Client: The target is a carboxylesterase family protein from Microbacterium, possibly a single domain of it, and the site is a surface formed mostly by helices and loops.

Target sequence: MEARRQQAAGSSPLGGAPGFQFAVDAGSLPRSPHEVLAGADVPLLIGSNTDEYRLWFPPAALARISEMKLLLGRLALRIPRRAVAAYRSAFPGATTGEIFGQLATDIMLRGPLTTLARARTAPTYVYEFAWRSPVRDLRAAHALELGFVFDRLGDPEAKRLAGAEAPQGLADEMHSAWVSFIKTGDPGWPVFGAERTTRLFDTDSATVPQRRTDALDLLP

Starting nanobody: QVQLQESGGGLVQPGGSLRLSCTASESISSLLWIGWYRQISGKERELVARIIIMFGFLDYSDSVKGRFTITRDNTKNTVYLQMNSLKRGDTAVYYCNAHVIRGGREQDIWGQGTQVTVSS

Predicted structure:
Amino acid sequence: MEARRQQAAGSSPLGGAPGFQFAVDAGSLPRSPHEVLAGADVPLLIGSNTDEYRLWFPPAALARISEMKLLLGRLALRIPRRAVAAYRSAFPGATTGEIFGQLATDIMLRGPLTTLARARTAPTYVYEFAWRSPVRDLRAAHALELGFVFDRLGDPEAKRLAGAEAPQGLADEMHSAWVSFIKTGDPGWPVFGAERTTRLFDTDSATVPQRRTDALDLLP
Amino acid sequence: QVQLQESGGGLVQPGGSLRLSCTASESISSLLWIGWYRQISGKERELVARIIIMFGFLDYSDSVKGRFTITRDNTKNTVYLQMNSLKRGDTAVYYCNAHVIRGGREQDIWGQGTQVTVSS
């Protein structure tokens, strides 16, 4: 590999974190948008999926998470008991493994992106991808949004995650929002701001205050 | 970028033992997880064992639970897979895998793999 080598995984929007990240420079788009640093003065489009953990922990792995493991993990991470109660209230009927999964999602992805979005002074647009794939009970798992963002639901990989019946209308909406952001710096909803405004992508998308902040804000 | 170096594969008889090592180019305390997957010929890669670093959680596939043990040595940035009571069905290429979030980037890193062959 000579000096002109591309950094494939590191340079792609698919490699962004938390979850999925894309940035537009005020005067130019950086070569690697997900390399935009905190405190940069360029617009940022960032978000997470409701059930990120489901790609990382299949149902069998979640089933192995006992109340004792959840308790020990909570204590190790200094998560207060009332935070777990707030997560159970936010996800009625969730199993212990699913509560662990939602905690992992927020600790690893949604929490850090929220901290970043709250600290930034440049325009910052936050989304939550909530459409639930029926494939192998993936729900709104990590990476599921990519087929929608790139309008590639027909690709074999996208079908493997989203199924053959993934809603094209949602893909049209999301793709248009990303194109608008790239072209103008505005994806079509308000900045995150003090109201923590979030675009919730689902079959019936909505712009709402960030969801589950009473639970999220209890995390250390 | 994190790099992974595996070692310890080889040929062993049924009922025997092997220990795999995976050394990361930087601190494993900064990883989301690190562990092993394997690819049995003609099949897709499957989880063997991993450490979910942040929570201290160990994740074993059912097929190896009770026979394999994953451990770590933070001072050497190394994880070990102790494989006991090996069966012919454990024959595979074993890949070290790490997952990391760094500077706003999520990366899925794989080693080159090491062959484990269980045969009499």

How should I read the comparisons?

Consultant: Structures here are computed, not measured, and so is every verdict on whether a substitution strengthens binding, weakens it or leaves it alone. Each variant is made from the best design so far, the incumbent, and compared with it. Numbering runs sequentially along each chain, without an antibody scheme.

Client: What does Ile101Met do in the binder's CDR3?

Consultant: It underperforms in silico. Neither it nor the starting design can be placed reliably on the target, so contacts offer no explanation. Ile101 stays.

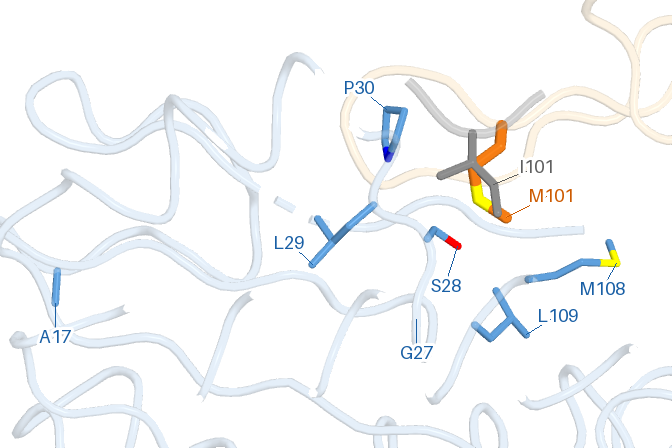
Ile101Met, with the old side chain gray, the new one orange and target residues, including Met108 and Leu109, blue. Here and below, any dashes link polar atoms that lie close in one sampled model; the text follows the consensus of the predictions, so the two can differ.

Client: What about Met54Arg/Arg105Gln, in CDR2 and CDR3?

Consultant: Predicted affinity is lower. The pair moves a positive charge from one loop to the other, but there is still no trustworthy binding mode to interpret. The starting design remains the incumbent.

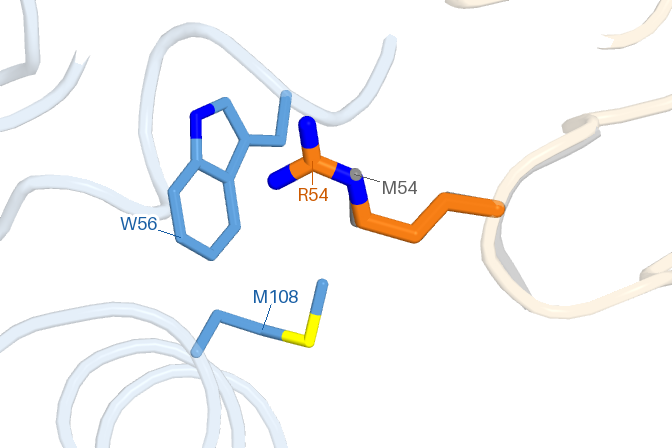
Met54Arg near target Trp56 and Met108, with the old binder laid onto the new pose.

Client: And Gly103Tyr/Gly104Leu in CDR3?

Consultant: This variant comes out far ahead in the prediction and becomes the incumbent. A well-defined complex now appears, with Tyr103 against target His34 and Leu104 against target Pro112 and Leu113. Replacing two glycines plausibly both stiffens the loop and supplies side chains to cover these helical surfaces, though the two contributions cannot be separated.

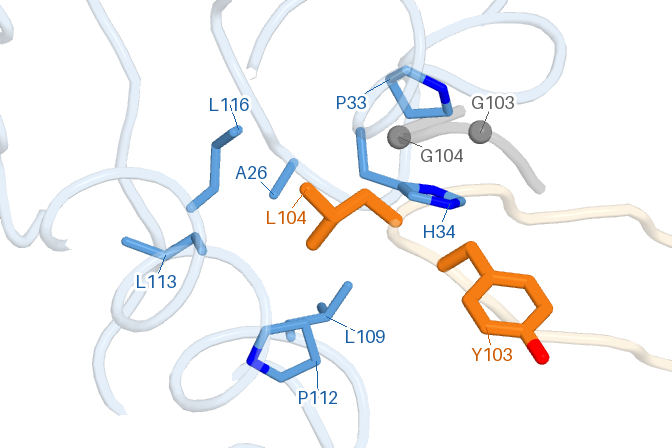
Gly103Tyr/Gly104Leu among target Pro33, His34, Pro112 and Leu113.

Client: How does Phe55His/Tyr103Lys fare?

Consultant: It underperforms badly in silico and is dropped. In the incumbent, CDR2's Phe55 rests on target Gly73, Leu77, Phe100 and Ala104, while Tyr103 meets target His34. With more polar side chains at both positions, the binder's placement becomes uncertain. Lost nonpolar packing is a likely cause, at either position or both.

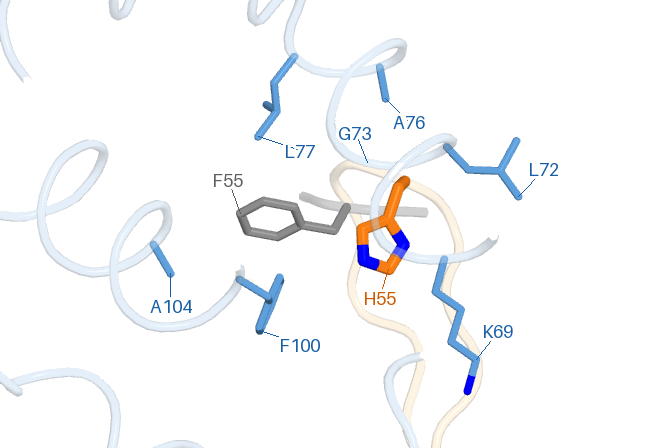
Phe55His laid onto the earlier design's pose, near target Gly73, Leu77, Phe100 and Ala104.

Client: What happens with Arg50Trp/Asp59Trp in CDR2?

Consultant: Predicted affinity is much lower, so neither is kept. Arg50 hydrogen-bonds to the backbone of target Trp56 and lies against target Phe57, and Asp59 forms a salt bridge with target Arg64. The variant has no dependable pose, perhaps because two bulky rings cannot reproduce those polar pairings.

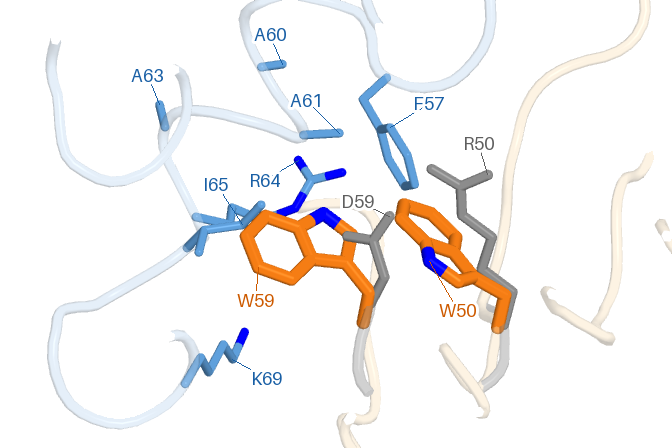
Arg50Trp/Asp59Trp laid onto the earlier design's pose, near target Phe57 and Arg64.

Client: What does Ile101Phe give?

Consultant: It comes out about level in the prediction. Ile101 touches target Trp56 and Met108; the phenylalanine keeps both and reaches target Leu109 as the pose shifts. The added contact brings no evident gain, and the incumbent stands.

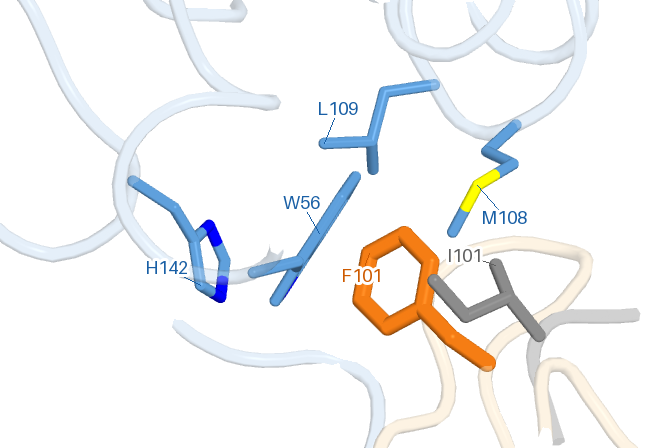
Ile101Phe with target Trp56, Met108, Leu109 and His142.

Client: And Ile101Lys, at the same position?

Consultant: That outperforms the incumbent in silico and is carried forward. Lysine gives up target Trp56 but stays against target Met108 and hydrogen-bonds to its backbone, which suits a long chain with a polar tip. The pose shifts too. Binder Tyr103 gains contact with target Pro33 and a hydrogen bond to His34, while binder Glu106 settles against target Trp56 and loses its hydrogen bond to His142. The benefit may lie partly in this rearrangement.

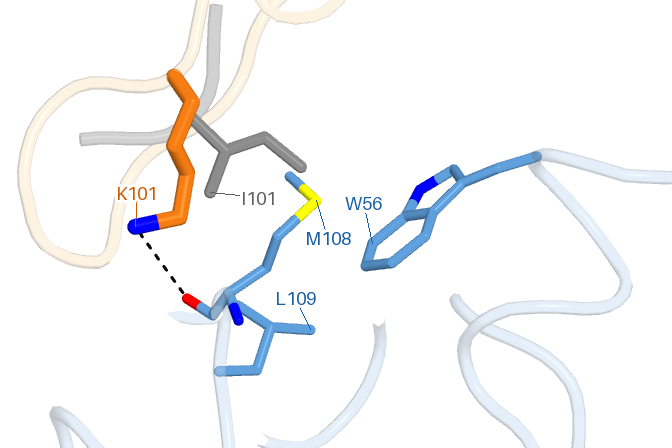
Ile101Lys with target Trp56, Met108 and Leu109.

Client: How about Phe55Tyr/Lys101His?

Consultant: It comes out far behind in the prediction and is set aside. The incumbent has Phe55 in its nonpolar patch, with a backbone hydrogen bond to target Gly73, and Lys101 bonded to the backbone of target Met108. The variant finds no convincing placement. The added hydroxyl may be hard to bury, or histidine may lack lysine's reach.

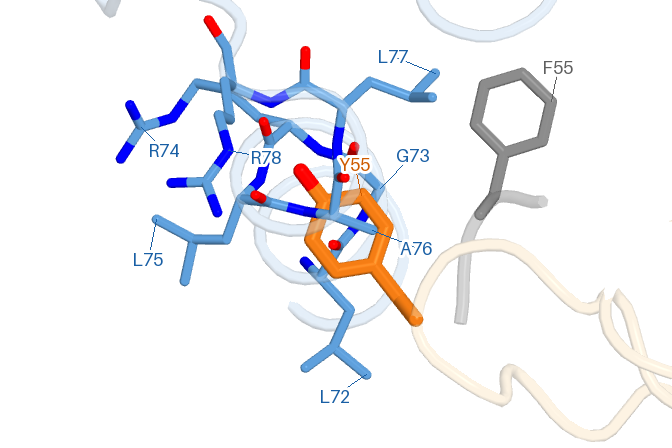
Phe55Tyr laid onto the earlier design's pose, near target Gly73, Ala76 and Leu77.

Client: What is the effect of Gly56Phe in CDR2?

Consultant: Predicted affinity is much lower, and the incumbent holds. Glycine only grazes target Leu72, whereas the ring lies on target Ala76. However, the binder shifts, and the backbones of its Leu58 and Tyr60 lose their hydrogen bonds to target Lys69 and Arg64, respectively. Here, accommodating the ring seems to cost more than it returns.

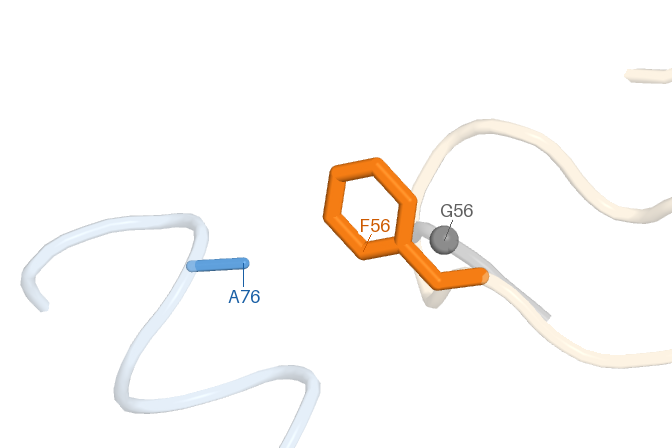
Gly56Phe beside target Ala76.

Client: And Met54Leu/Tyr103Asp?

Consultant: The pair underperforms by a wide margin in silico and is discarded. Leu54 keeps methionine's contact with target Met108 and adds Leu77. Asp103 still touches target His34, but loses tyrosine's hydrogen bond to it and the contact with Pro33, and brings a negative charge near target Glu35. Repulsion is a reasonable suspect, though not an isolated one. In the shifted pose, binder Leu58 also loses its bond to target Lys69, while binder Glu106 regains one to target His142.

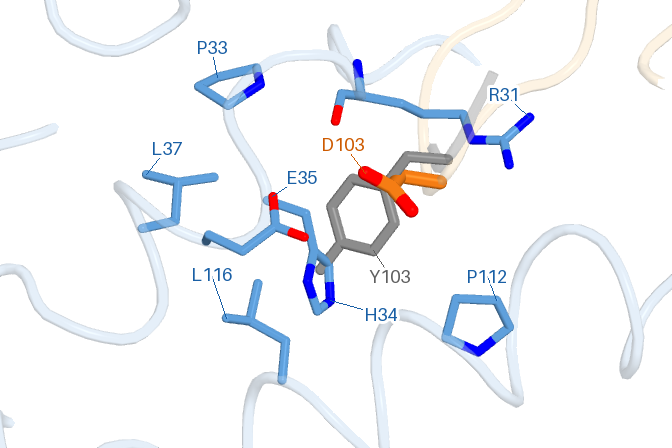
Tyr103Asp with target Pro33, His34, Glu35 and Leu37.

Client: What does Glu106Phe do in CDR3?

Consultant: Predicted affinity is higher, making this the new incumbent. Glutamate touches and hydrogen-bonds to target Trp56; phenylalanine trades that bond for broader packing across target Trp56, Met108 and Leu109. This hydrophobic patch probably suits a ring better than a charge. As the pose adjusts, binder Phe55 reaches target Met108, and binder Tyr103 reaches target Leu37.

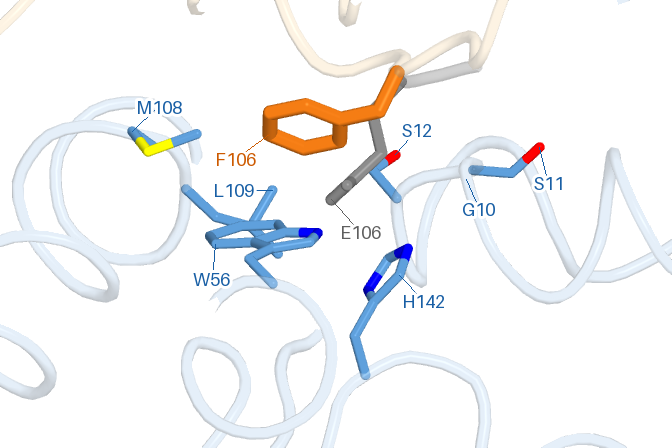
Glu106Phe with target Trp56, Met108, Leu109 and His142.

Client: How does Leu32Asn/Gly56Phe, in CDR1 and CDR2, compare?

Consultant: It comes out ahead in the prediction, and both substitutions are kept. Asn32 touches target Met108 as leucine does, and Phe56 again lies on target Ala76. The pose moves: binder Met54 gains target Ala104, binder Phe55 exchanges target Ala104 and Met108 for Leu70, and binder Asp108 hydrogen-bonds to target Trp56. Binder Lys101 no longer leans on target Met108.

Gly56Phe alone is very costly in the earlier background, so its effect apparently depends on its surroundings. Asn32, the Phe106 now present, or both may make the difference; the contacts do not settle which.

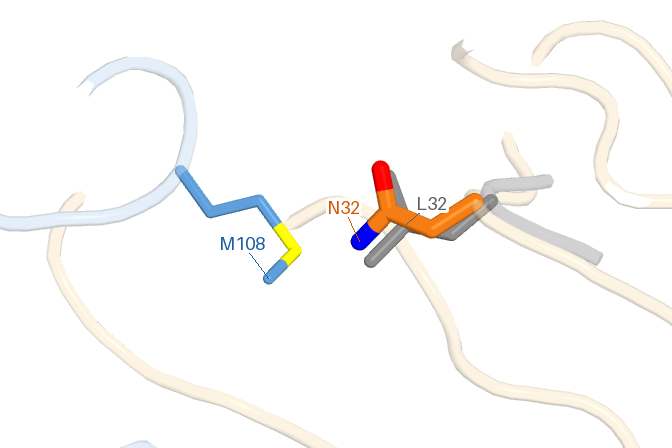
Leu32Asn beside target Met108.

Client: What about Phe55Asn/Asp108Gly?

Consultant: It underperforms severely in silico and is not retained. The substitutions remove the ring that covers target Leu70, Gly73, Leu77 and Phe100, along with the carboxylate at the position bonded to target Trp56. No reliable complex remains, and either loss could be responsible.

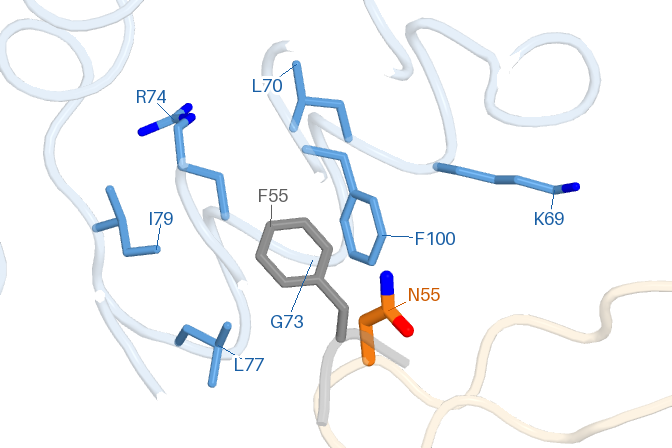
Phe55Asn laid onto the earlier design's pose, near target Leu70, Gly73, Leu77 and Phe100.

Client: And Trp33Phe/Phe57Trp, in the binder's CDR1 and CDR2?

Consultant: This one comes out behind in the prediction, leaving the incumbent in place. At binder position 57, either ring meets target Ile65, Lys69 and Phe100. The smaller Phe33 keeps target Trp56 and Phe57 but loses Met108. Binder Asn32 also loses target Met108, and binder Met54 loses target Ala104 and Ile107, so thinner packing on that helix may explain the result.

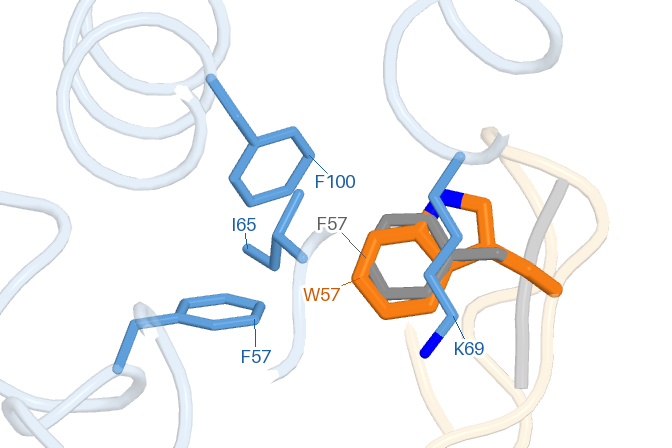
Binder Phe57Trp with target Phe57, Ile65, Lys69 and Phe100.

Client: What does Gln107Trp do in CDR3?

Consultant: Predicted affinity is essentially unchanged. Glutamine has no consistent partner, while tryptophan touches target Gly16, and a shift brings binder Phe106 against target Pro18. These peripheral contacts seem to add little, and Gln107 stays.

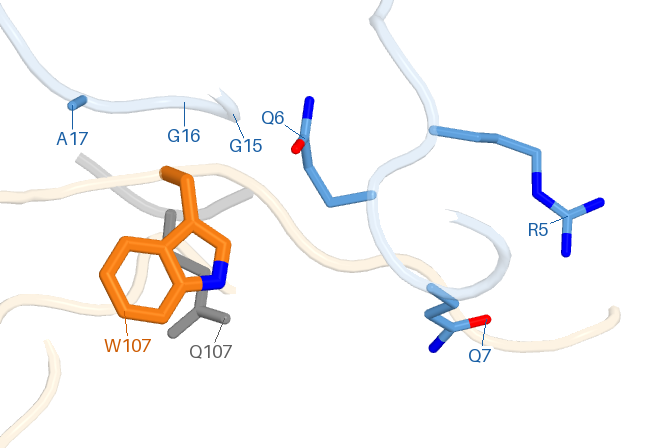
Gln107Trp near target Gly15, Gly16 and Ala17.

Client: How does Phe57Arg fare in the binder's CDR2?

Consultant: It falls far behind in the prediction and is rejected. The phenylalanine nestles among target Ile65, Lys69 and Phe100, and with arginine the binder has no credible placement. This single substitution probably both removes hydrophobic packing and puts a positive charge beside target Lys69.

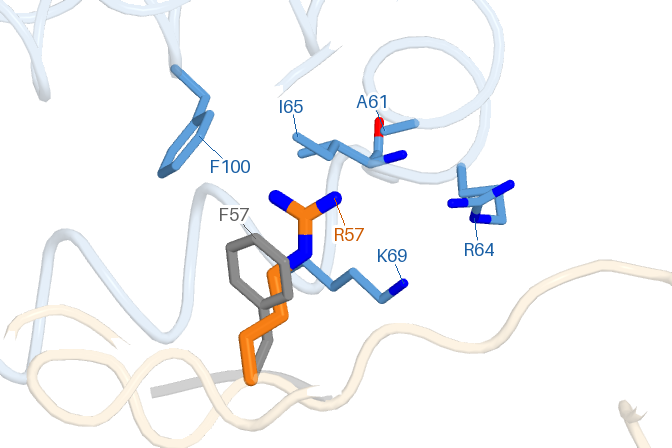
Phe57Arg laid onto the earlier design's pose, near target Arg64, Ile65, Lys69 and Phe100.

Client: Which design is best overall?

Consultant: The one carrying Leu32Asn/Gly56Phe/Ile101Lys/Gly103Tyr/Gly104Leu/Glu106Phe. Its predicted affinity is far higher than the starting design's, and its interface is modelled with confidence.

Its sequence: QVQLQESGGGLVQPGGSLRLSCTASESISSLNWIGWYRQISGKERELVARIIIMFFFLDYSDSVKGRFTITRDNTKNTVYLQMNSLKRGDTAVYYCNAHVKRYLRFQDIWGQGTQVTVSS

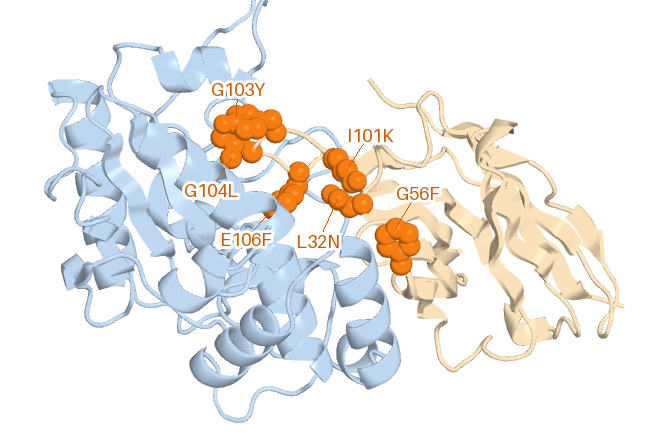
The whole final complex, with the target pale blue, the binder pale orange and side chains that differ from the start as orange spheres.

Client: So what does this target want from a binder?

Consultant: The predictions favor broad hydrophobic coverage supported by specific polar contacts. In CDR3, that means tyrosine at 103 for target Pro33, His34 and Leu37, leucine at 104 for target Ile46, Pro112 and Leu113, and phenylalanine at 106 for target Trp56, Met108, Leu109 and His142. Lysine is preferred to isoleucine at 101, although its own contacts do not persist in the best design.

In CDR2, they favor phenylalanines at 55 and 57, both meeting target Phe100. The evidence is direct for 57, whereas 55 only ever changes alongside another position. Binder Trp33 and Met54 complete the packing around target Met108. Polar support comes from binder Arg50 and Asp108 bonding to target Trp56, binder Asp59 pairing with target Arg64, and the backbone bonds of binder Leu58 and Tyr60.

The predictions argue against arginine at binder position 57 and, less conclusively, against polar groups at 55, charges at 103 and bulky rings replacing the charges at 50 and 59. They also give little reason to add aromatic bulk merely for another contact: it makes no clear difference at 101 or 107, and a ring at 56 is favored only in combination with other substitutions.